# Side-chain recognition between a minibinder and PrtN

A proline in a loop, neighboring a helical surface of nonpolar and charged side chains, marks the site studied here on the pyocin activator protein PrtN from Comamonadaceae. Variants of an 82-residue minibinder were ranked against this target, each compared with the best design so far, called the template. The structures and binding effects described are plausible, but all were computed and none was measured.

Target sequence: MLLIQTDGCPTMTVADMSKLLNLTPRSVQNRIYKKDLPFPVFKLADSGEWVAHVSDVATHIDNQREEAAKLMQ

Starting binder sequence: SRAEIRRALGRVHKLIRLLNQAYARRDEVSPAERRRLIRDGERVLRYAQRVLRENQSSTGFHFILGFSVKKLQKAIQRLKNA

Here is the predicted structure of the unmutated complex.
Amino acid sequence: MLLIQTDGCPTMTVADMSKLLNLTPRSVQNRIYKKDLPFPVFKLADSGEWVAHVSDVATHIDNQREEAAKLMQ
Amino acid sequence: SRAEIRRALGRVHKLIRLLNQAYARRDEVSPAERRRLIRDGERVLRYAQRVLRENQSSTGFHFILGFSVKKLQKAIQRLKNA
Repeated sequence: MLLIQTDGCPTMTVADMSKLLNLTPRSVQNRIYKKDLPFPVFKLADSGEWVAHVSDVATHIDNQREEAAKLMQ
Repeated sequence: SRAEIRRALGRVHKLIRLLNQAYARRDEVSPAERRRLIRDGERVLRYAQRVLRENQSSTGFHFILGFSVKKLQKAIQRLKNA
């Protein structure tokens, strides 16, 4: 498990990810433990909370849109 | 541009953090400090909404900024109601 200090980069909490993915917070936590999320997550050093960098989530969304567009060709 | 959206995201999340901290310590925050934080939050909210209007591409960063703006609105309202 890698503990990372944020240096001002915006993050999404489990609650944020739950709303974004339309999953319960428990389901998100289960997927974190199974490494079954489509973007990286990490623990904040000072709180121990699981978060994702918003840039990684945004990049994932862009990649999914690009892949869907290719399938529609 | 993506750079504009990323800058707006940074400012939005900074204010969300400050507003959440002020709410957590609401018994210790003076009325003047509360009003200043609310004013600053509303200023950043207007800025971020302008960035969304001016950058209406359907990118992941634009979507995430919209999500974060809703969080900022809720953080402001919660502190107003405290």

In the starting model, binder helix 3 laid F61, F63 and I64 against a surface that included target L20, V54, A58 and I61, while binder F67 and K71 met target D16. From helix 1, L9 touched target V54 and H13 touched the proline, P10. Binder S58, in a loop, hydrogen-bonded to target R65.

## 1. T59H

In this binder, T59H did not alter predicted binding. The loop threonine had only grazed target D62 and R65. Histidine rested against R65, and binder R2 gained a salt bridge to target D62, but these additions brought no clear advantage, and the template was kept.

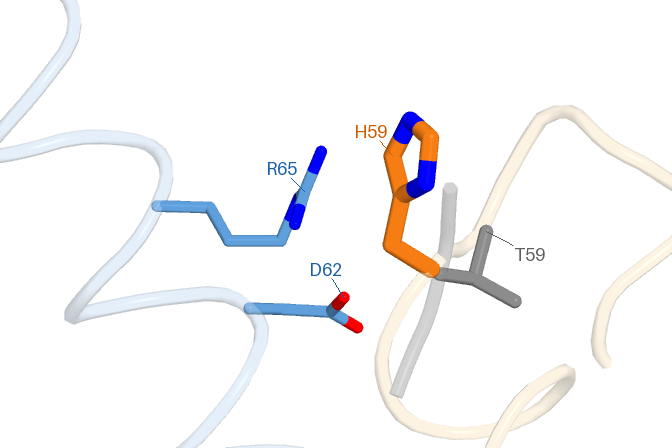
T59H near target D62 and R65, with the old side chain in gray, the new one in orange and target residues in blue. Each close-up shows one of several predicted models, with close polar atoms joined by dashes; the text goes by what most predictions agree on, which may be fewer bonds.

## 2. F67R

In simulations of the complex, the F67R variant was predicted to bind less favorably than the template. The phenylalanine on helix 3 had lain against target M12, D16 and K19. The variant could not be placed reliably, so the loss of ring packing is only a likely explanation.

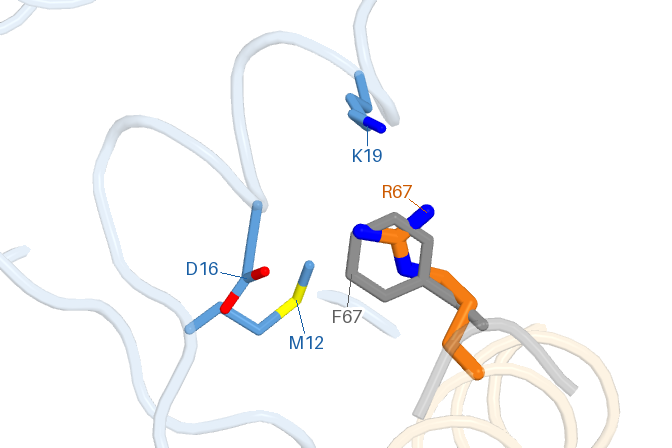
F67R beside target M12, D16 and K19.

## 3. I64V

What I64V did, basically, was leave predicted binding as it was. Valine, one carbon smaller, kept this helix 3 position against target V54 and A58 but no longer reached I61. Binder S58 also lost its backbone hydrogen bond to target R65. Neither contact appeared essential, and the template stood.

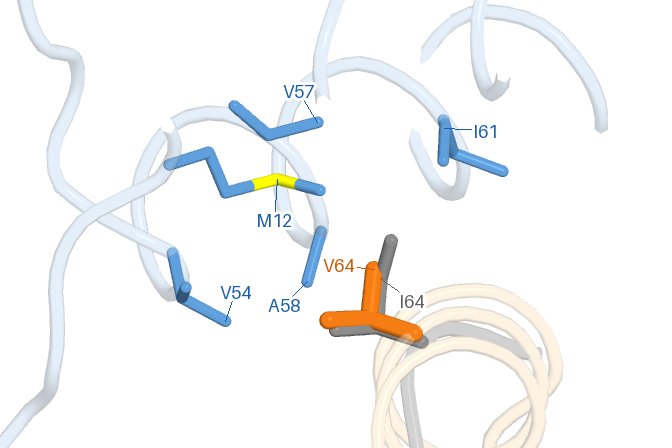
I64V among target M12, V54, V57, A58 and I61.

## 4. L9W

With L9W, the binder was predicted to grip the target worse. Leucine had rested on target V54 from helix 1, and no dependable arrangement emerged for tryptophan. Its double ring may have been too bulky for the space, and leucine stayed.

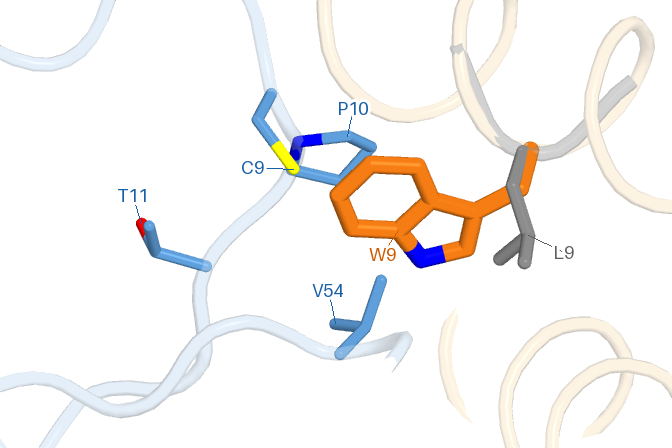
L9W, laid onto the earlier design's pose, with target C9, P10, T11 and V54.

## 5. F61R

In this binder, F61R boosted predicted binding. Phenylalanine had packed from helix 3 against target S55 and A58, which arginine merely brushed, so the contacts did not explain the gain. A positive charge may have suited the neighborhood of the acidic target D62. This design became the template.

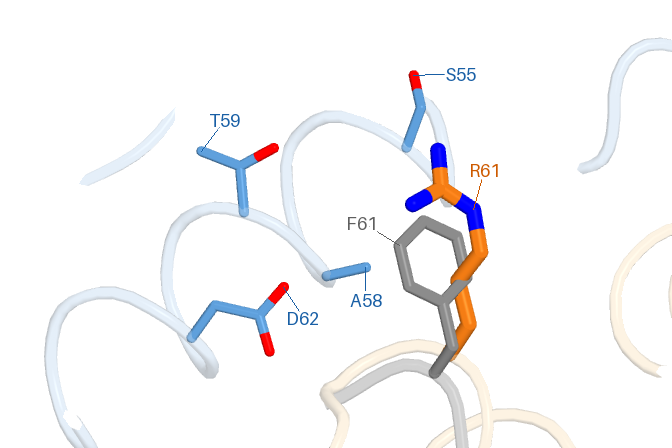
F61R beside target S55, A58, T59 and D62.

## 6. G10N

In simulations, the G10N variant was predicted to bind as favorably as the template. The glycine on helix 1 had made no lasting contact, whereas asparagine reached target P10. A polar amide may gain little from lying on a proline ring, and the mutation was not retained.

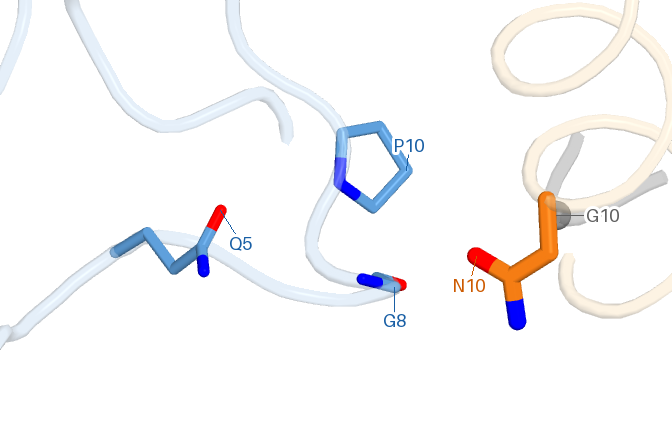
G10N near target Q5, G8 and P10.

## 7. I64E

What I64E did was boost predicted binding by a large margin. In the current template, isoleucine had touched target M12, V54, V57, A58 and I61. Glutamate lay against V54, S55 and A58, and the binder shifted on the target. Binder H13 gained target G8 and C9, and binder S58 exchanged its backbone hydrogen bond to target R65 for one from its side chain. Binder F67 left target K19, and binder K71 stopped packing against target D16.

A charge is usually costly beside nonpolar groups, and this glutamate formed no salt bridge. The benefit may therefore have come from the new seating of the whole binder. I64E joined F61R in the template.

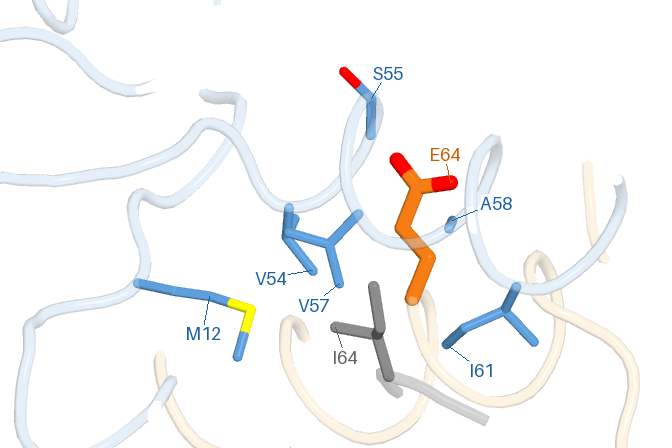
I64E among target M12, V54, S55, V57, A58 and I61.

## 8. F67V

With F67V, the modelled grip on the target was far worse. In the shifted template, the ring had been nestled among target P10, T11, M12, D16 and V54. The variant had no well-defined placement, but a short, branched valine could probably not span that surface.

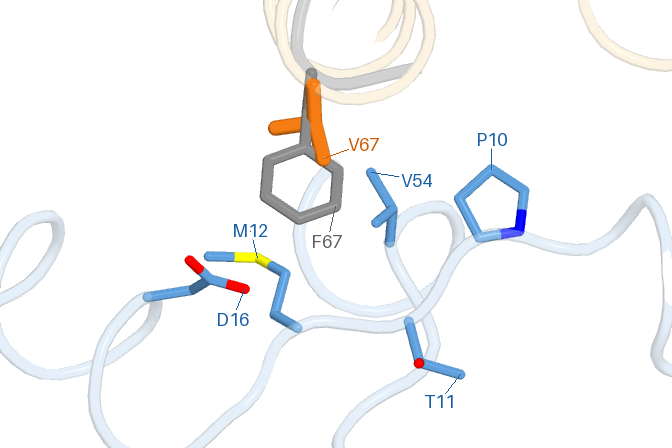
F67V among target P10, T11, M12, D16 and V54.

## 9. K71H

In this binder, K71H improved computed binding. Both lysine and histidine leaned from helix 3 onto target P10, and binder H13 lost its own contact with that proline. A flat ring may suit proline better than a flexible charged chain does, although the contacts alone did not account for the gain. K71H was carried forward.

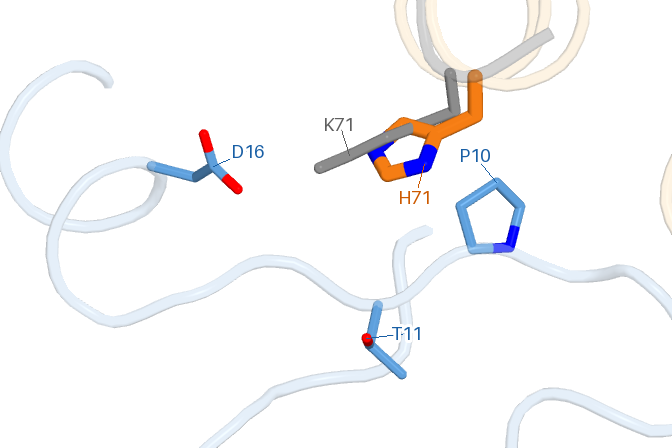
K71H beside target P10, T11 and D16.

## 10. S58P

In the simulated complex, the S58P variant was expected to bind about as favorably as the template. The loop serine had hydrogen-bonded to target R65, and proline lay against that arginine instead. Either the packing compensated or the bond had been worth little, as is common where water competes. Serine stayed.

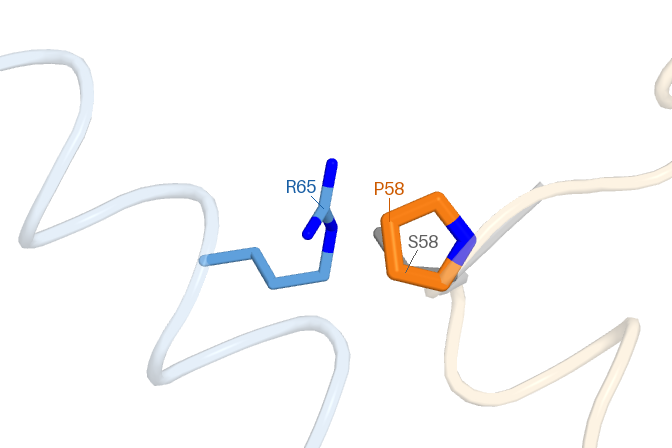
S58P next to target R65.

## 11. F67R

What F67R did in the current template was greatly reduce predicted binding. Arginine formed a salt bridge with target D16 and still touched V54, but gave up P10, T11 and M12. Although binder F63 gained target V57, binder H13 lost target G8 and C9, and binder R61 lost a hydrogen bond to the backbone of target S55. The ion pair apparently could not repay the loss of the ring and these surrounding contacts.

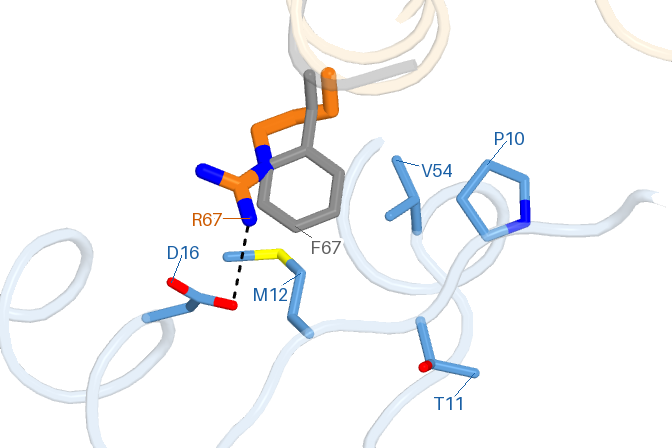
F67R among target P10, T11, M12, D16 and V54.

## 12. R61L

With R61L, the binder was expected to hold the target less well. By this stage the arginine was closely engaged: it hydrogen-bonded to target T59 and the S55 backbone, rested on A58 and formed a salt bridge with D62. Leucine only skimmed A58 and D62, and its lack of polar groups probably explained the decline.

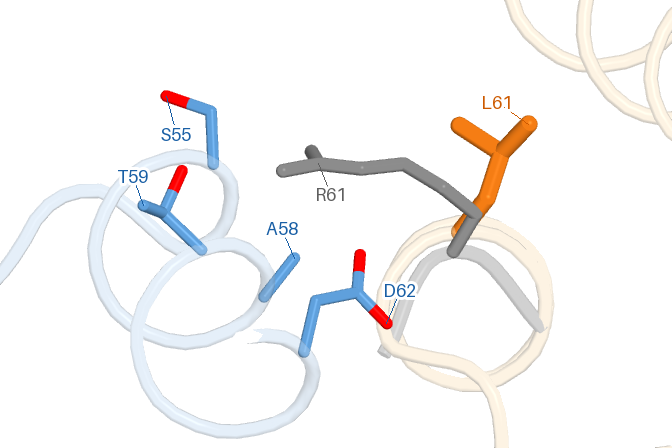
R61L beside target S55, A58, T59 and D62.

## 13. F63Y

In this binder, F63Y left predicted binding about the same. Either ring packed from helix 3 against target M12, L20, V54 and I61, suggesting that this nonpolar patch had room for a hydroxyl but no use for it. Binder R17 lost its contact with target T6 at no evident cost. The template was unchanged.

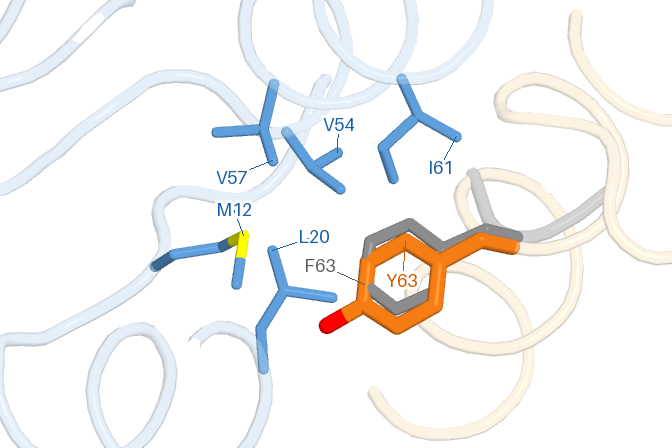
F63Y among target M12, L20, V54, V57 and I61.

## 14. S68F

In simulations, the S68F variant was predicted to bind far less favorably than the template. The serine on helix 3 had touched target P10, and phenylalanine reached V54 as well. Elsewhere, however, binder H13, R17 and R61 parted from target C9, T6 and A58, respectively. The large ring seemed to act as a wedge, adding local contact while disturbing both helices.

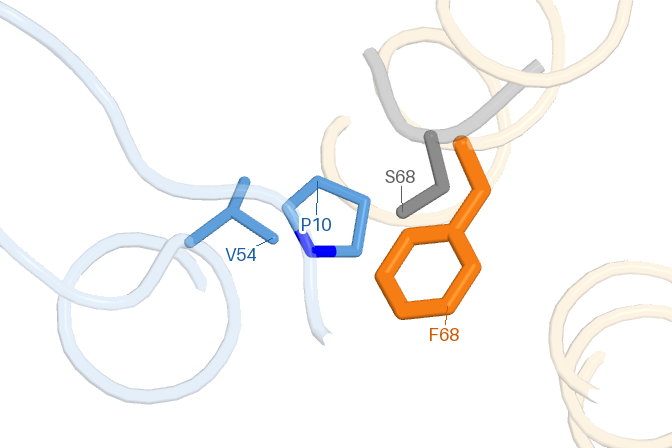
S68F beside target P10 and V54.

## 15. H13N

What H13N did, in essence, was reduce computed binding. Histidine had rested on target G8 and C9, whereas asparagine made a backbone hydrogen bond to target Q5. Its helix 1 neighbors also turned to Q5, with I16 leaving target G8 and R17 leaving target T6 and D7, while binder K74 gained target L3. These contacts nearer the start of the target chain were apparently a poor substitute for the original fit along the loop.

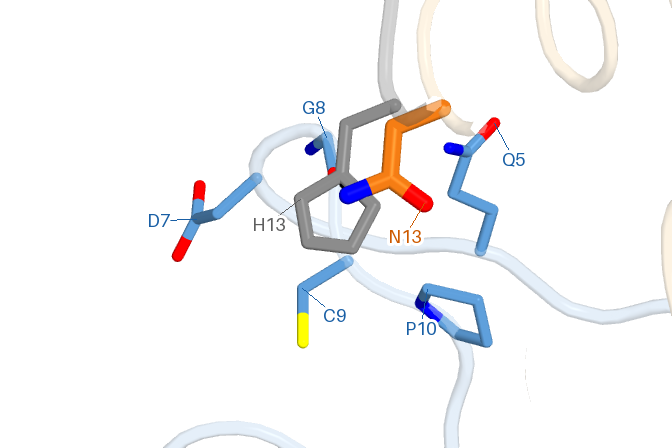
H13N near target Q5, D7, G8, C9 and P10.

## 16. R61D

With R61D, the predicted grip weakened. Aspartate gave up the arginine's contacts with target S55, A58 and T59, and put a negative charge near target D62, where the salt bridge had been. Repulsion probably added to the cost, which a renewed contact between binder H13 and target P10 did not offset.

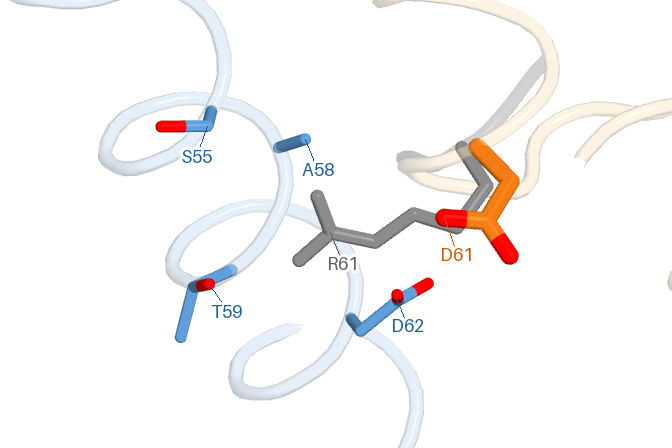
R61D beside target S55, A58, T59 and D62.

## 17. F67L

In this binder, F67L sharply reduced predicted binding. Where phenylalanine had covered target P10, T11, M12, D16 and V54, the leucine variant gave no trustworthy bound arrangement. Hydrophobic character alone seemed insufficient without the breadth of the ring.

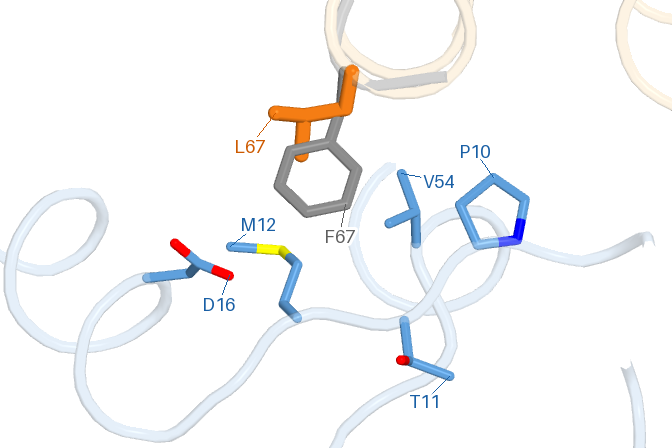
F67L among target P10, T11, M12, D16 and V54.

## 18. F67M

In the simulated complex, the F67M variant was predicted to bind far less favorably than the template. Of the ring's partners, methionine kept only target V54. Binder H13 moved from target C9 to P10, binder F63 gained target V57, and binder H71 hydrogen-bonded to the backbone of target T11. Meanwhile, binder R17 lost target T6, and binder R61 lost its bond to target S55. A flexible chain apparently could not seat the binder as the rigid ring had.

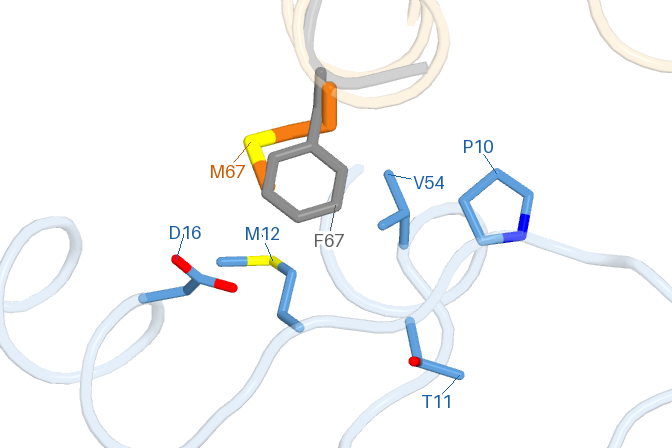
F67M among target P10, T11, M12, D16 and V54.

## 19. R61Y

What R61Y did, basically, was leave predicted binding as it was. A backbone hydrogen bond to target D62 replaced the arginine's contacts with target S55, A58, T59 and D62. The salt bridge thus appeared dispensable, though the contacts did not fully explain why tyrosine sufficed where leucine had not. Arginine was kept.

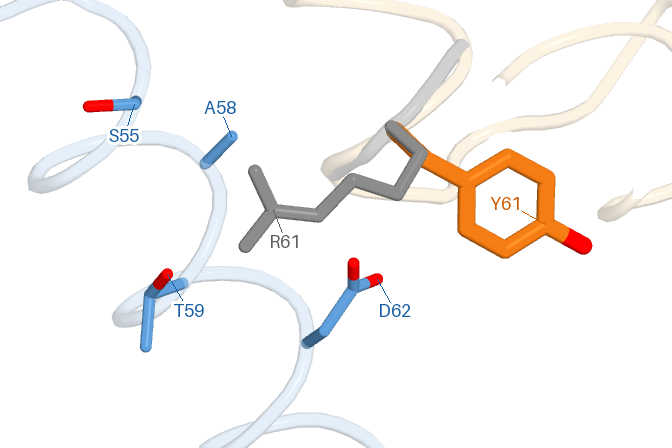
R61Y beside target S55, A58, T59 and D62.

## What the target asks of a binder

The best design of the series was F61R/I64E/K71H, which was predicted to bind far better than the starting design and had a confidently modelled interface.

Final binder sequence: SRAEIRRALGRVHKLIRLLNQAYARRDEVSPAERRRLIRDGERVLRYAQRVLRENQSSTGRHFELGFSVKHLQKAIQRLKNA

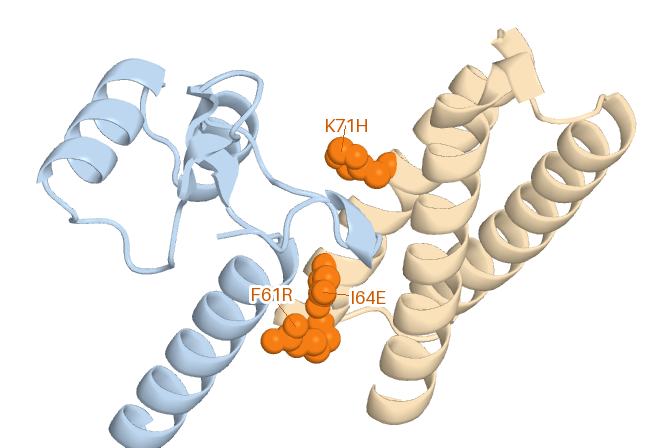
The whole final complex, with the target in pale blue, the binder in pale orange and the side chains of F61R/I64E/K71H as orange spheres.

Above all, the predictions favored phenylalanine at binder position 67, spread across target P10, T11, M12, D16 and V54. Nearby on helix 3, they accepted phenylalanine or tyrosine at 63, and against target P10 they preferred a small serine at 68 and histidine at 71. Glutamate at 64 was strongly favored over isoleucine, perhaps through its effect on the pose.

At binder position 61, facing target T59 and D62, the long, hydrogen-bonding side chains of arginine and tyrosine fared best. On helix 1, the models favored histidine at 13 against target G8 and C9. Binder positions 10, 58 and 59 were indifferent to the mutations tried.

The predictions argued against aliphatic, sulfur-containing or positively charged replacements for binder F67, large rings at 9 or 68, and acidic or purely nonpolar side chains at 61. A new contact, even a salt bridge, was no guarantee of better predicted binding when it came at the expense of the surrounding fit.